# Fitting a nanobody to the acidic N-terminal edge of rubrerythrin

The target was rubrerythrin, a non-haem iron protein associated with oxidative-stress defence in microbes. The site combined several kinds of chemistry in a small area. The target's E9 and D10 gave it negative charge, Q5 and T8 offered polar groups, and Y6 exposed an aromatic ring. A loop carrying P72, T75 and V77 added a greasier surface, with the positively charged R67 close by. A binder therefore had to satisfy acids and bury nonpolar surface at the same time.

The target sequence, possibly one domain of the protein: MDLGQYSTEDLILTALKAEVGAKEIYSTLATGVKNAYLRGRLEFLASEEEKHERYLDGLYRNEFEGRDPVLPDSTPVPMPEVTIPSEQVPITGILSQAMAAEKAASEFYVVMAERWAKGSEARDMLMYFSKMEMGHYRLLETEMAAAAEFEEFDSVWPLMHAGP

The binder was a nanobody, numbered sequentially along the chain shown. Starting sequence: QVQLVESGGGLVQAGGTLKLSCAASGSGFEYLKMAWYRQAPGKQRELVASITALGFIYYADSVKGRFTISKDNAENTLYLRMNSLKPEDTAVYYCKATRSRDPDSTSYWGQGTQVTVSS

Modelled complex:
């Protein structure tokens, strides 16, 4: 997609929507995972996305007269999304979707950062977010490799409800 | 160049509903940020609602929960559905479009459509 035709406002709000969604997805996944180590990783990722959300919210309010944005349920920008299906699926499939979303977010922040002057605080912070999202990608990559090696990661989402 | 033509205004009783339309001509409609403004007699023009090219929406506090803005890229048309209308909503309603490619913003205005809400 050519992001060059969209306003800076659109880019900030797209990133903000993505971060809010990521935070909600990681929080939800954490509640359903029995493995305490993986749960801690998902909770960490949720907290990281919340920090990005807070920064982006402040950036928007600073740029646009303190207005509170209303985020729609969807946008036409093709950002990878993590969906939590109603049916049981392998946890590795969910982690793979999350990795794709983190990589896409990293790439989006690079493009978005170009809207601010070289050396500005906002440009530097958005480039830092890009690096952090790749760190999240590698964290998930490690967890996916661990899931493939241990039979307990053949388990399916959700694991919280075993009874009728 | 973008030309904007509003329609759908009229006289309505308090509590009623109207749907305003703003037909746009010209290329690149999907990339426009669009908005509805209104101006009551003797008052300054005020922002009612806006929608960005990607669909991010703002509403003025006075209309939240009563008005709905939407943008139909296939029909090159901006809408404002106004529910629970009050006499204080009486104004000329204007459509605005902004070509929001940084750094060159260009704005276009329609001629306006009258909305009158009787008590």

In the starting model, CDR2 did most of the packing, with F56 of the binder resting on L13, T14, L71, P72 and T75. K33 in CDR1 formed a salt bridge with E9 of the target, though it also lay near R67, a like charge. Y58 packed against R67. All structures and outcomes here were computed by a structure prediction model, and none has been tested at the bench.

## CDR2 against Y6, E9 and D10

The first variant carried L54V, in CDR2. In the template, L54 packed against Y6, D10 and V77 of the target, and its backbone hydrogen-bonded to D10. The predicted outcome was a loss of affinity, so the template stayed as it was. The model gave no reliable placement for V54. Valine is nonpolar too but smaller, so it probably filled the space less well.

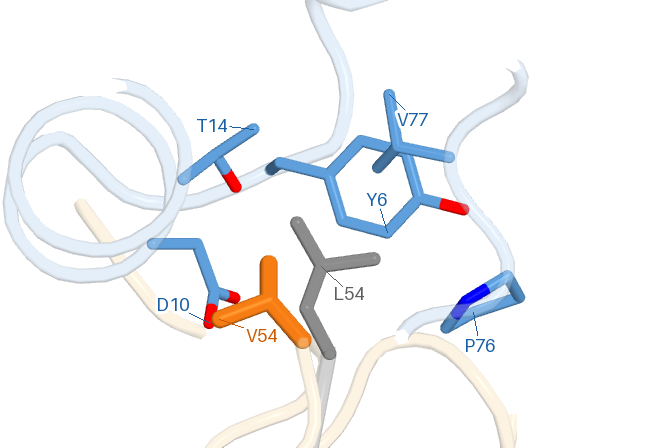
L54V laid onto the earlier design's pose, with Y6, D10 and V77 among the target residues drawn (old side chain gray, new one orange, target blue). These views use one predicted model apiece and draw its polar contacts as dashes; the description keeps to bonds found in a majority of the models.

Next came T52N, also in CDR2. T52 had packed on E9 and hydrogen-bonded to D10. For binding to the target, the mutation was predicted to be harmful, and the template was kept. N52 could not be placed with confidence. Asparagine can still hydrogen-bond, but it lacks threonine's methyl group, a likely part of the loss.

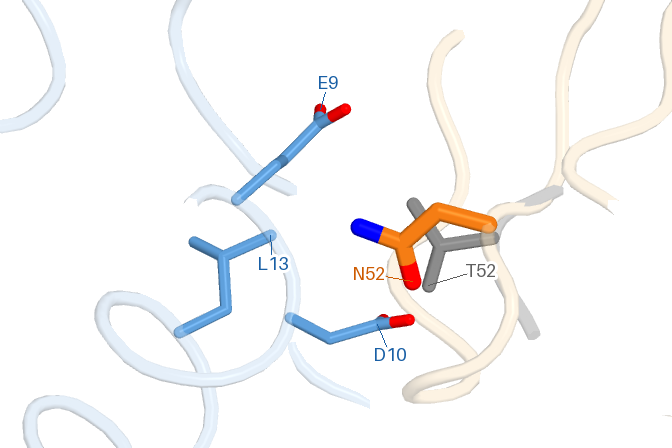
T52N laid onto the earlier design's pose, with E9, D10 and L13 of the target drawn.

## The three CDRs between G4 and T8

The D102N variant changed a CDR3 aspartate that had hydrogen-bonded to T8 of the target. Following this mutation, the target was predicted to be bound worse than by the template, which was retained. The new side chain had no dependable position. The swap removed a negative charge with little change in size, but the contacts did not show why that should matter beside a neutral threonine.

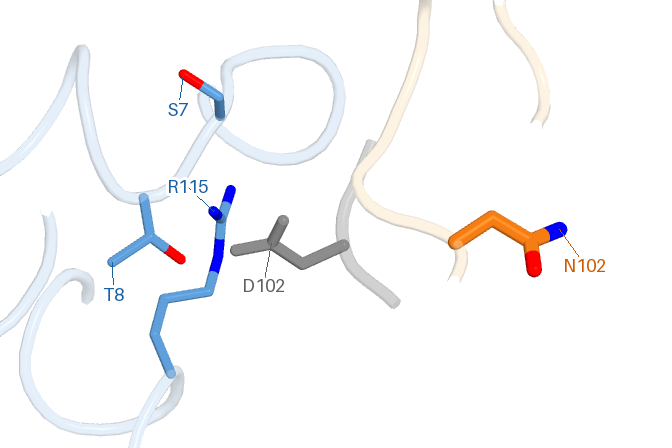
D102N laid onto the earlier design's pose, with S7, T8 and R115 of the target drawn.

In CDR1, Y31E replaced a tyrosine that had packed on Q5 and Y6 of the target. Against the template, this variant was predicted to lose on affinity, and it was not carried forward. No trustworthy contacts could be read for E31. The likely cost was the aromatic surface facing Y6, which a charged carboxylate does not replace.

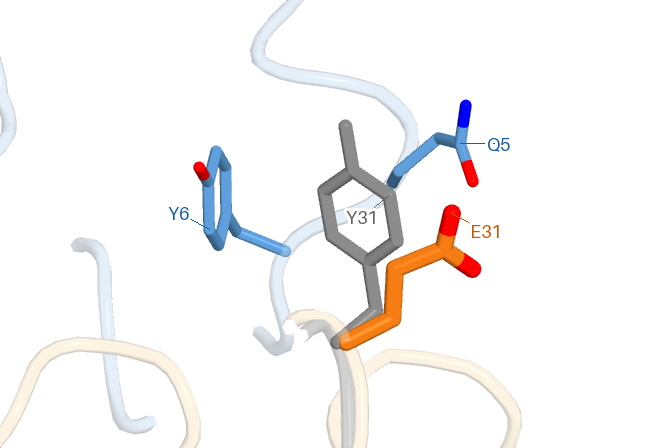
Y31E laid onto the earlier design's pose, with Q5 and Y6 of the target drawn.

A53K put a long, positively charged side chain at a CDR2 position where a small alanine had packed on Y6 of the target. Predicted affinity went down, and the template was unchanged. The model did not settle on a pose for K53. A lysine might have been expected to suit a site with acids nearby, but its bulk was probably hard to accommodate against Y6.

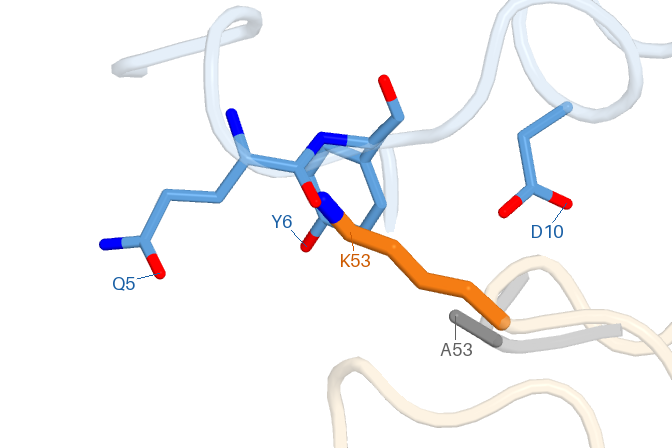
A53K laid onto the earlier design's pose, with Q5, Y6 and D10 of the target drawn.

R101P altered CDR3. The R101 side chain had hydrogen-bonded to the backbone of G4 and packed on Q5, both on the target. In the prediction, the variant looked like a worse binder than the template, which was kept. P101 had no well-defined placement. Proline's side chain cannot form hydrogen bonds, so the link to G4 was probably lost.

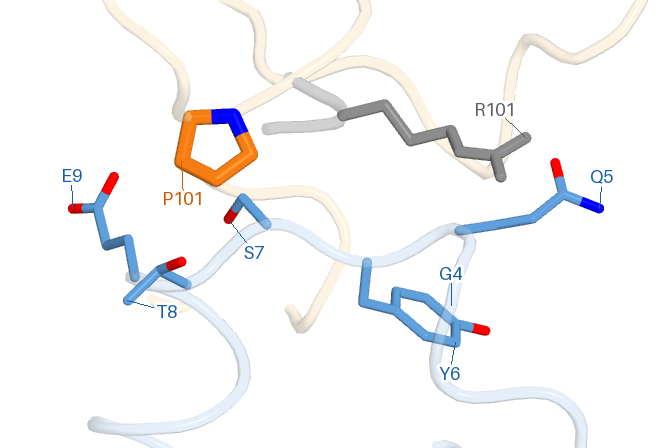
R101P laid onto the earlier design's pose, with G4, Q5, Y6 and T8 among the target residues drawn.

## From D10 to V70, and back to Q5

T52S returned to the CDR2 threonine that packed on E9 and hydrogen-bonded to D10. The predicted outcome was again a loss of affinity, and the template stood. The position of S52 was too uncertain to interpret. Because serine keeps the hydroxyl and drops the methyl, the result suggested that the hydroxyl alone was not enough here.

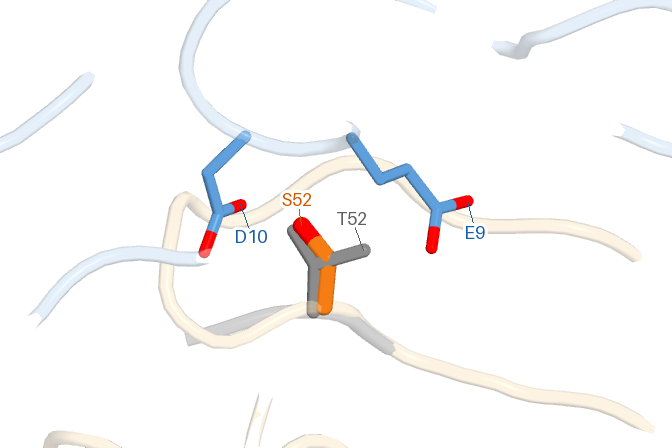
T52S laid onto the earlier design's pose, with E9 and D10 of the target drawn.

I57D was made at the edge of CDR2, where I57 had made only slight contact with V70 of the target. For binding, the mutation was predicted to be harmful, so it was dropped. D57 was not placed reliably. A charged side chain near a valine is a poor chemical match, which may explain the result, although the original contact was too small to make the case strong.

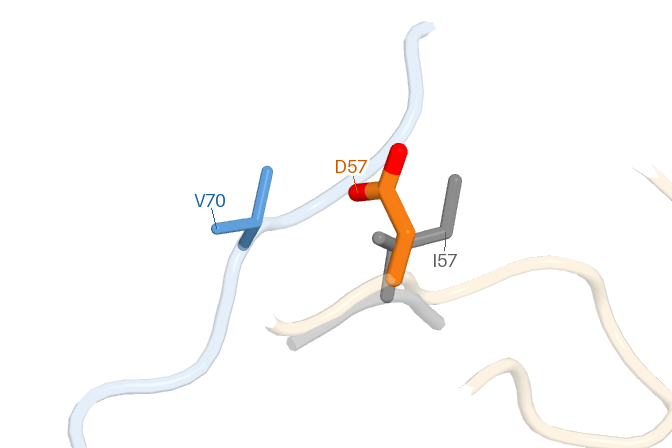
I57D laid onto the earlier design's pose, with V70 of the target drawn.

Y31H tried a different side chain at the CDR1 tyrosine that packed on Q5 and Y6 of the target. Following the mutation, the target was predicted to be bound worse than by the template, which remained in place. The model was not confident about where H31 went. Histidine is aromatic but smaller and more polar than tyrosine, so the full tyrosine ring probably mattered.

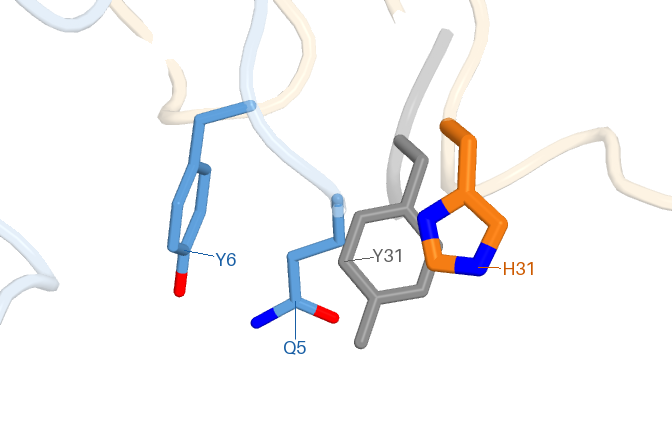
Y31H, with Q5 and Y6 of the target drawn.

## CDR3 position 103 and CDR2 position 53

P103Y changed a CDR3 proline that had no steady contact with the target. Against the template, this variant was predicted to win on affinity by a large margin, and it became the new template. Y103 packed on E114, R115, W116 and A117 of the target, and its side chain hydrogen-bonded to the backbone of E114, W116 and A117. In CDR2, T52 and F56 both gained packing on D10. One change was less welcome: D102 now lay near E114, a like charge. The gain probably came from a large aromatic side chain, able to hydrogen-bond, reaching a surface that proline had left uncovered.

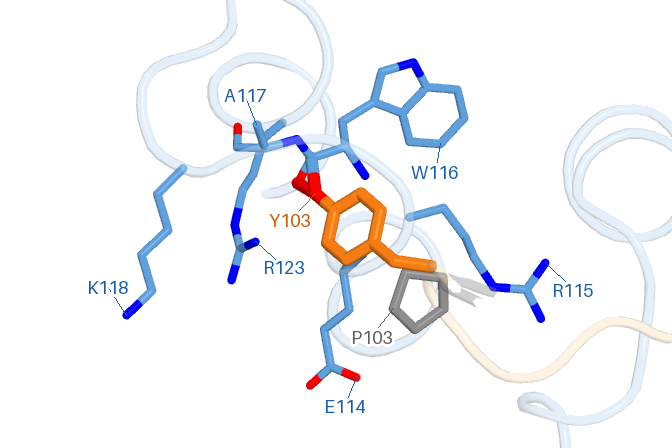
P103Y, with the old binder laid onto the new pose and E114, R115, W116 and A117 among the target residues drawn.

On this new template, A53K was tried again. A53 packed on Y6 of the target as before, and its backbone now also hydrogen-bonded to D10. Predicted affinity went down, this time by a large amount, and the template was kept. K53 again had no dependable pose. The bulk of lysine against Y6 remained the simplest explanation, and the nearby acid evidently did not compensate for it.

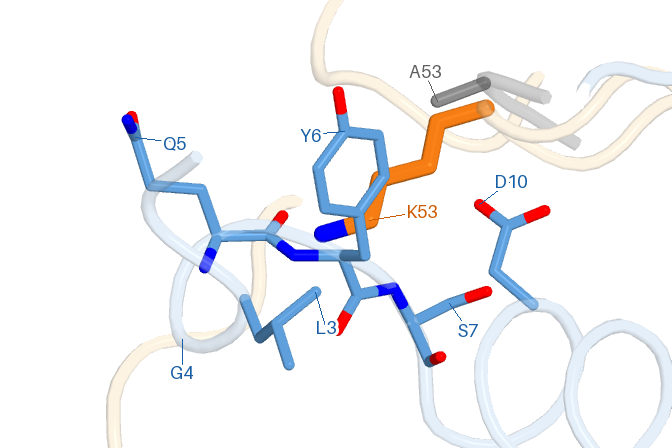
A53K laid onto the earlier design's pose, with Y6, S7 and D10 among the target residues drawn.

## CDR3 positions 105 and 100

S105E replaced a CDR3 serine that had made no steady contact with the target. In the prediction, this variant looked like a better binder than the template, and it took over as the new one. The E105 side chain hydrogen-bonded to T8 of the target, to both its side chain and its backbone. Y103 gave up its contacts with W116 and its packing on A117, while still packing on E114 and R115. Glutamate's longer, polar side chain probably reached T8 where serine could not, and the model scored that as worth more than what Y103 lost.

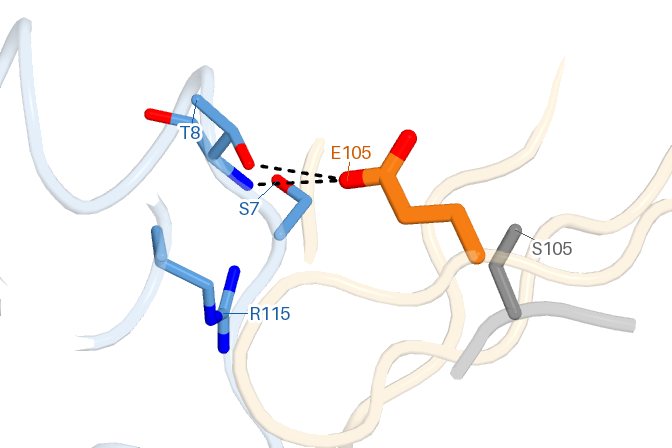
S105E, with S7, T8 and R115 of the target drawn.

S100P altered a CDR3 serine that packed on Q5 of the target. The predicted outcome was a loss of affinity, and the template did not change. P100 was placed clearly, packing on Y6 and S7 instead. Elsewhere, however, K33 lost its packing on S7, and E105 lost both hydrogen bonds to T8. Those lost polar contacts probably outweighed the new packing.

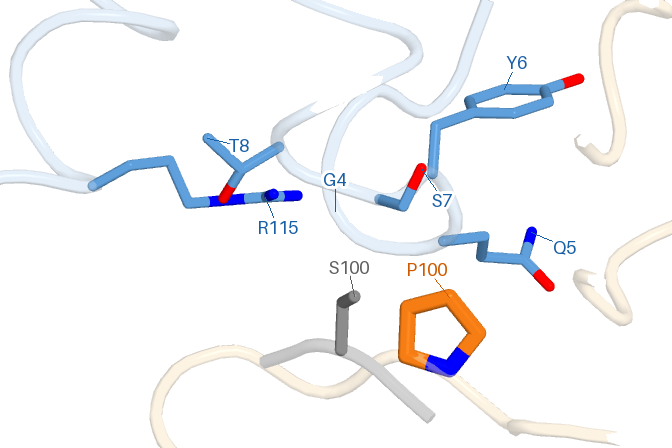
S100P, with Q5, Y6, S7 and T8 among the target residues drawn.

## Where CDR2 and CDR3 share the site

T52Q lengthened the CDR2 side chain that, in the current template, packed on E9 and D10 of the target and hydrogen-bonded to D10. For binding, the mutation was predicted to be strongly harmful, and it was set aside. Q52 had no reliable placement. Glutamine can hydrogen-bond, so its greater length is the likelier problem.

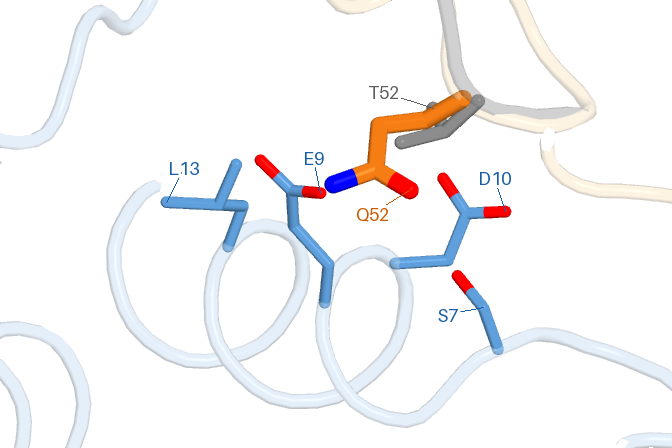
T52Q laid onto the earlier design's pose, with E9 and D10 among the target residues drawn.

D102N was repeated on the new template, where D102 made only marginal contact with G4 of the target. Following the mutation, the target was predicted to be bound about as well as by the template, which was therefore retained. The backbone of N102 hydrogen-bonded to the backbone of G4 and also to R115. These extra contacts brought no clear predicted gain, and the model did not show why.

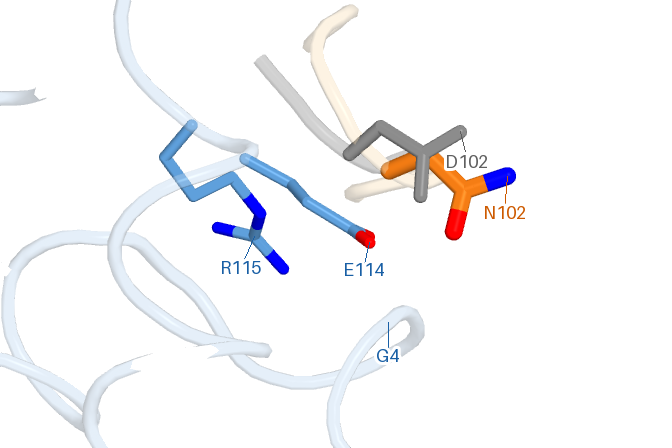
D102N, with G4, E114 and R115 of the target drawn.

Y103F removed only the hydroxyl from the CDR3 tyrosine, which packed on E114 and R115 of the target. Against the template, this variant was predicted to tie on affinity, and Y103 stayed. F103 packed on R115 but no longer on E114. The aromatic ring probably supplied most of what this position contributed by then.

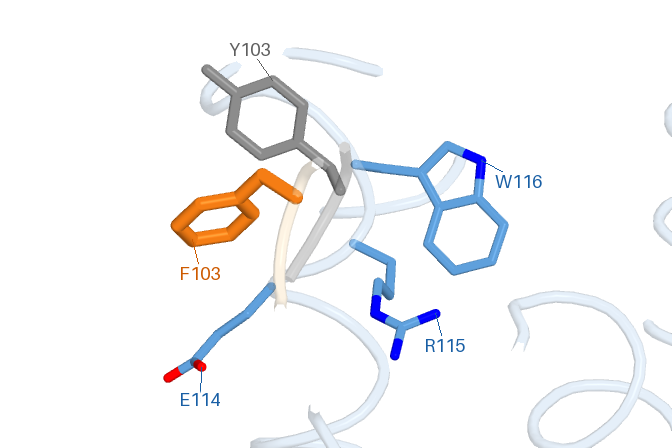
Y103F, with E114, R115 and W116 of the target drawn.

L54W enlarged the CDR2 leucine that packed on Y6, D10 and P78 of the target, with a backbone hydrogen bond to D10. Predicted affinity went down by a large amount, and the template was left as it was. W54 could not be positioned with confidence. Tryptophan is nonpolar enough for this surface but probably too large for the space that leucine filled.

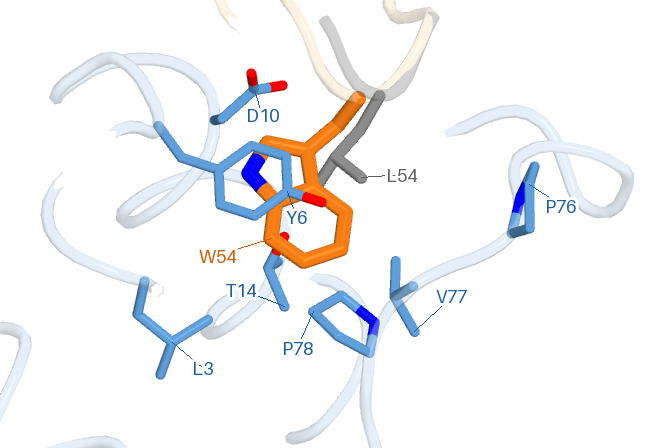
L54W laid onto the earlier design's pose, with Y6, D10, V77 and P78 among the target residues drawn.

The best design overall therefore carried P103Y/S105E and was predicted to bind far better than the starting nanobody. Its sequence: QVQLVESGGGLVQAGGTLKLSCAASGSGFEYLKMAWYRQAPGKQRELVASITALGFIYYADSVKGRFTISKDNAENTLYLRMNSLKPEDTAVYYCKATRSRDYDETSYWGQGTQVTVSS

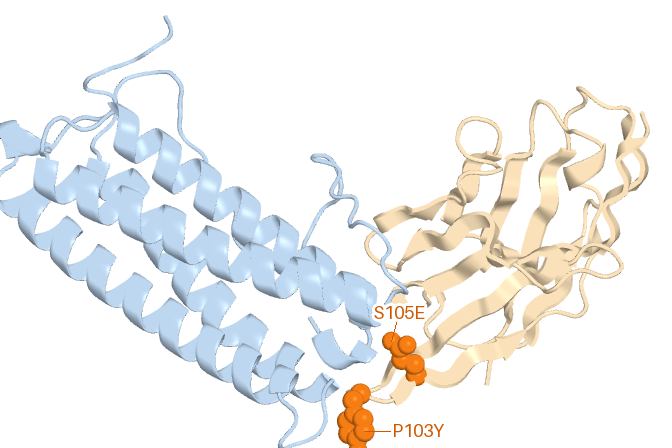
The whole final complex, with the target pale blue, the binder pale orange, and the side chains that differ from the start shown as orange spheres.

## What this target wants from a binder

The predictions favored a compact CDR2 against Y6, E9 and D10. Position 52 wanted threonine: serine, asparagine and glutamine all scored worse, so a hydroxyl and a methyl together appeared to suit it. Position 53 wanted something small, since lysine failed on two templates despite the acids nearby. Position 54 wanted leucine, with valine probably too small and tryptophan too large. F56 carried much of the greasy contact with L13, P72 and T75, but it was never varied, so its importance was inferred from contacts alone. The same held for K33 and its salt bridge with E9.

In CDR1, position 31 favored tyrosine over glutamate or histidine. In CDR3, position 103 favored a large aromatic side chain reaching E114 and R115, and phenylalanine did about as well as tyrosine once E105 was present. Position 105 favored glutamate, which hydrogen-bonded to T8, although it was tested only after Y103 was in place. Position 102 depended on context: asparagine was predicted to be harmful in the starting design and neutral in the final one.

The predictions advised against proline at positions 100 and 101, an acid at position 57, and bulky side chains at the tight CDR2 positions. More broadly, they favored leaving well-packed contacts alone and looking for CDR3 residues that did not yet touch the target, where a larger or more polar side chain could reach new surface.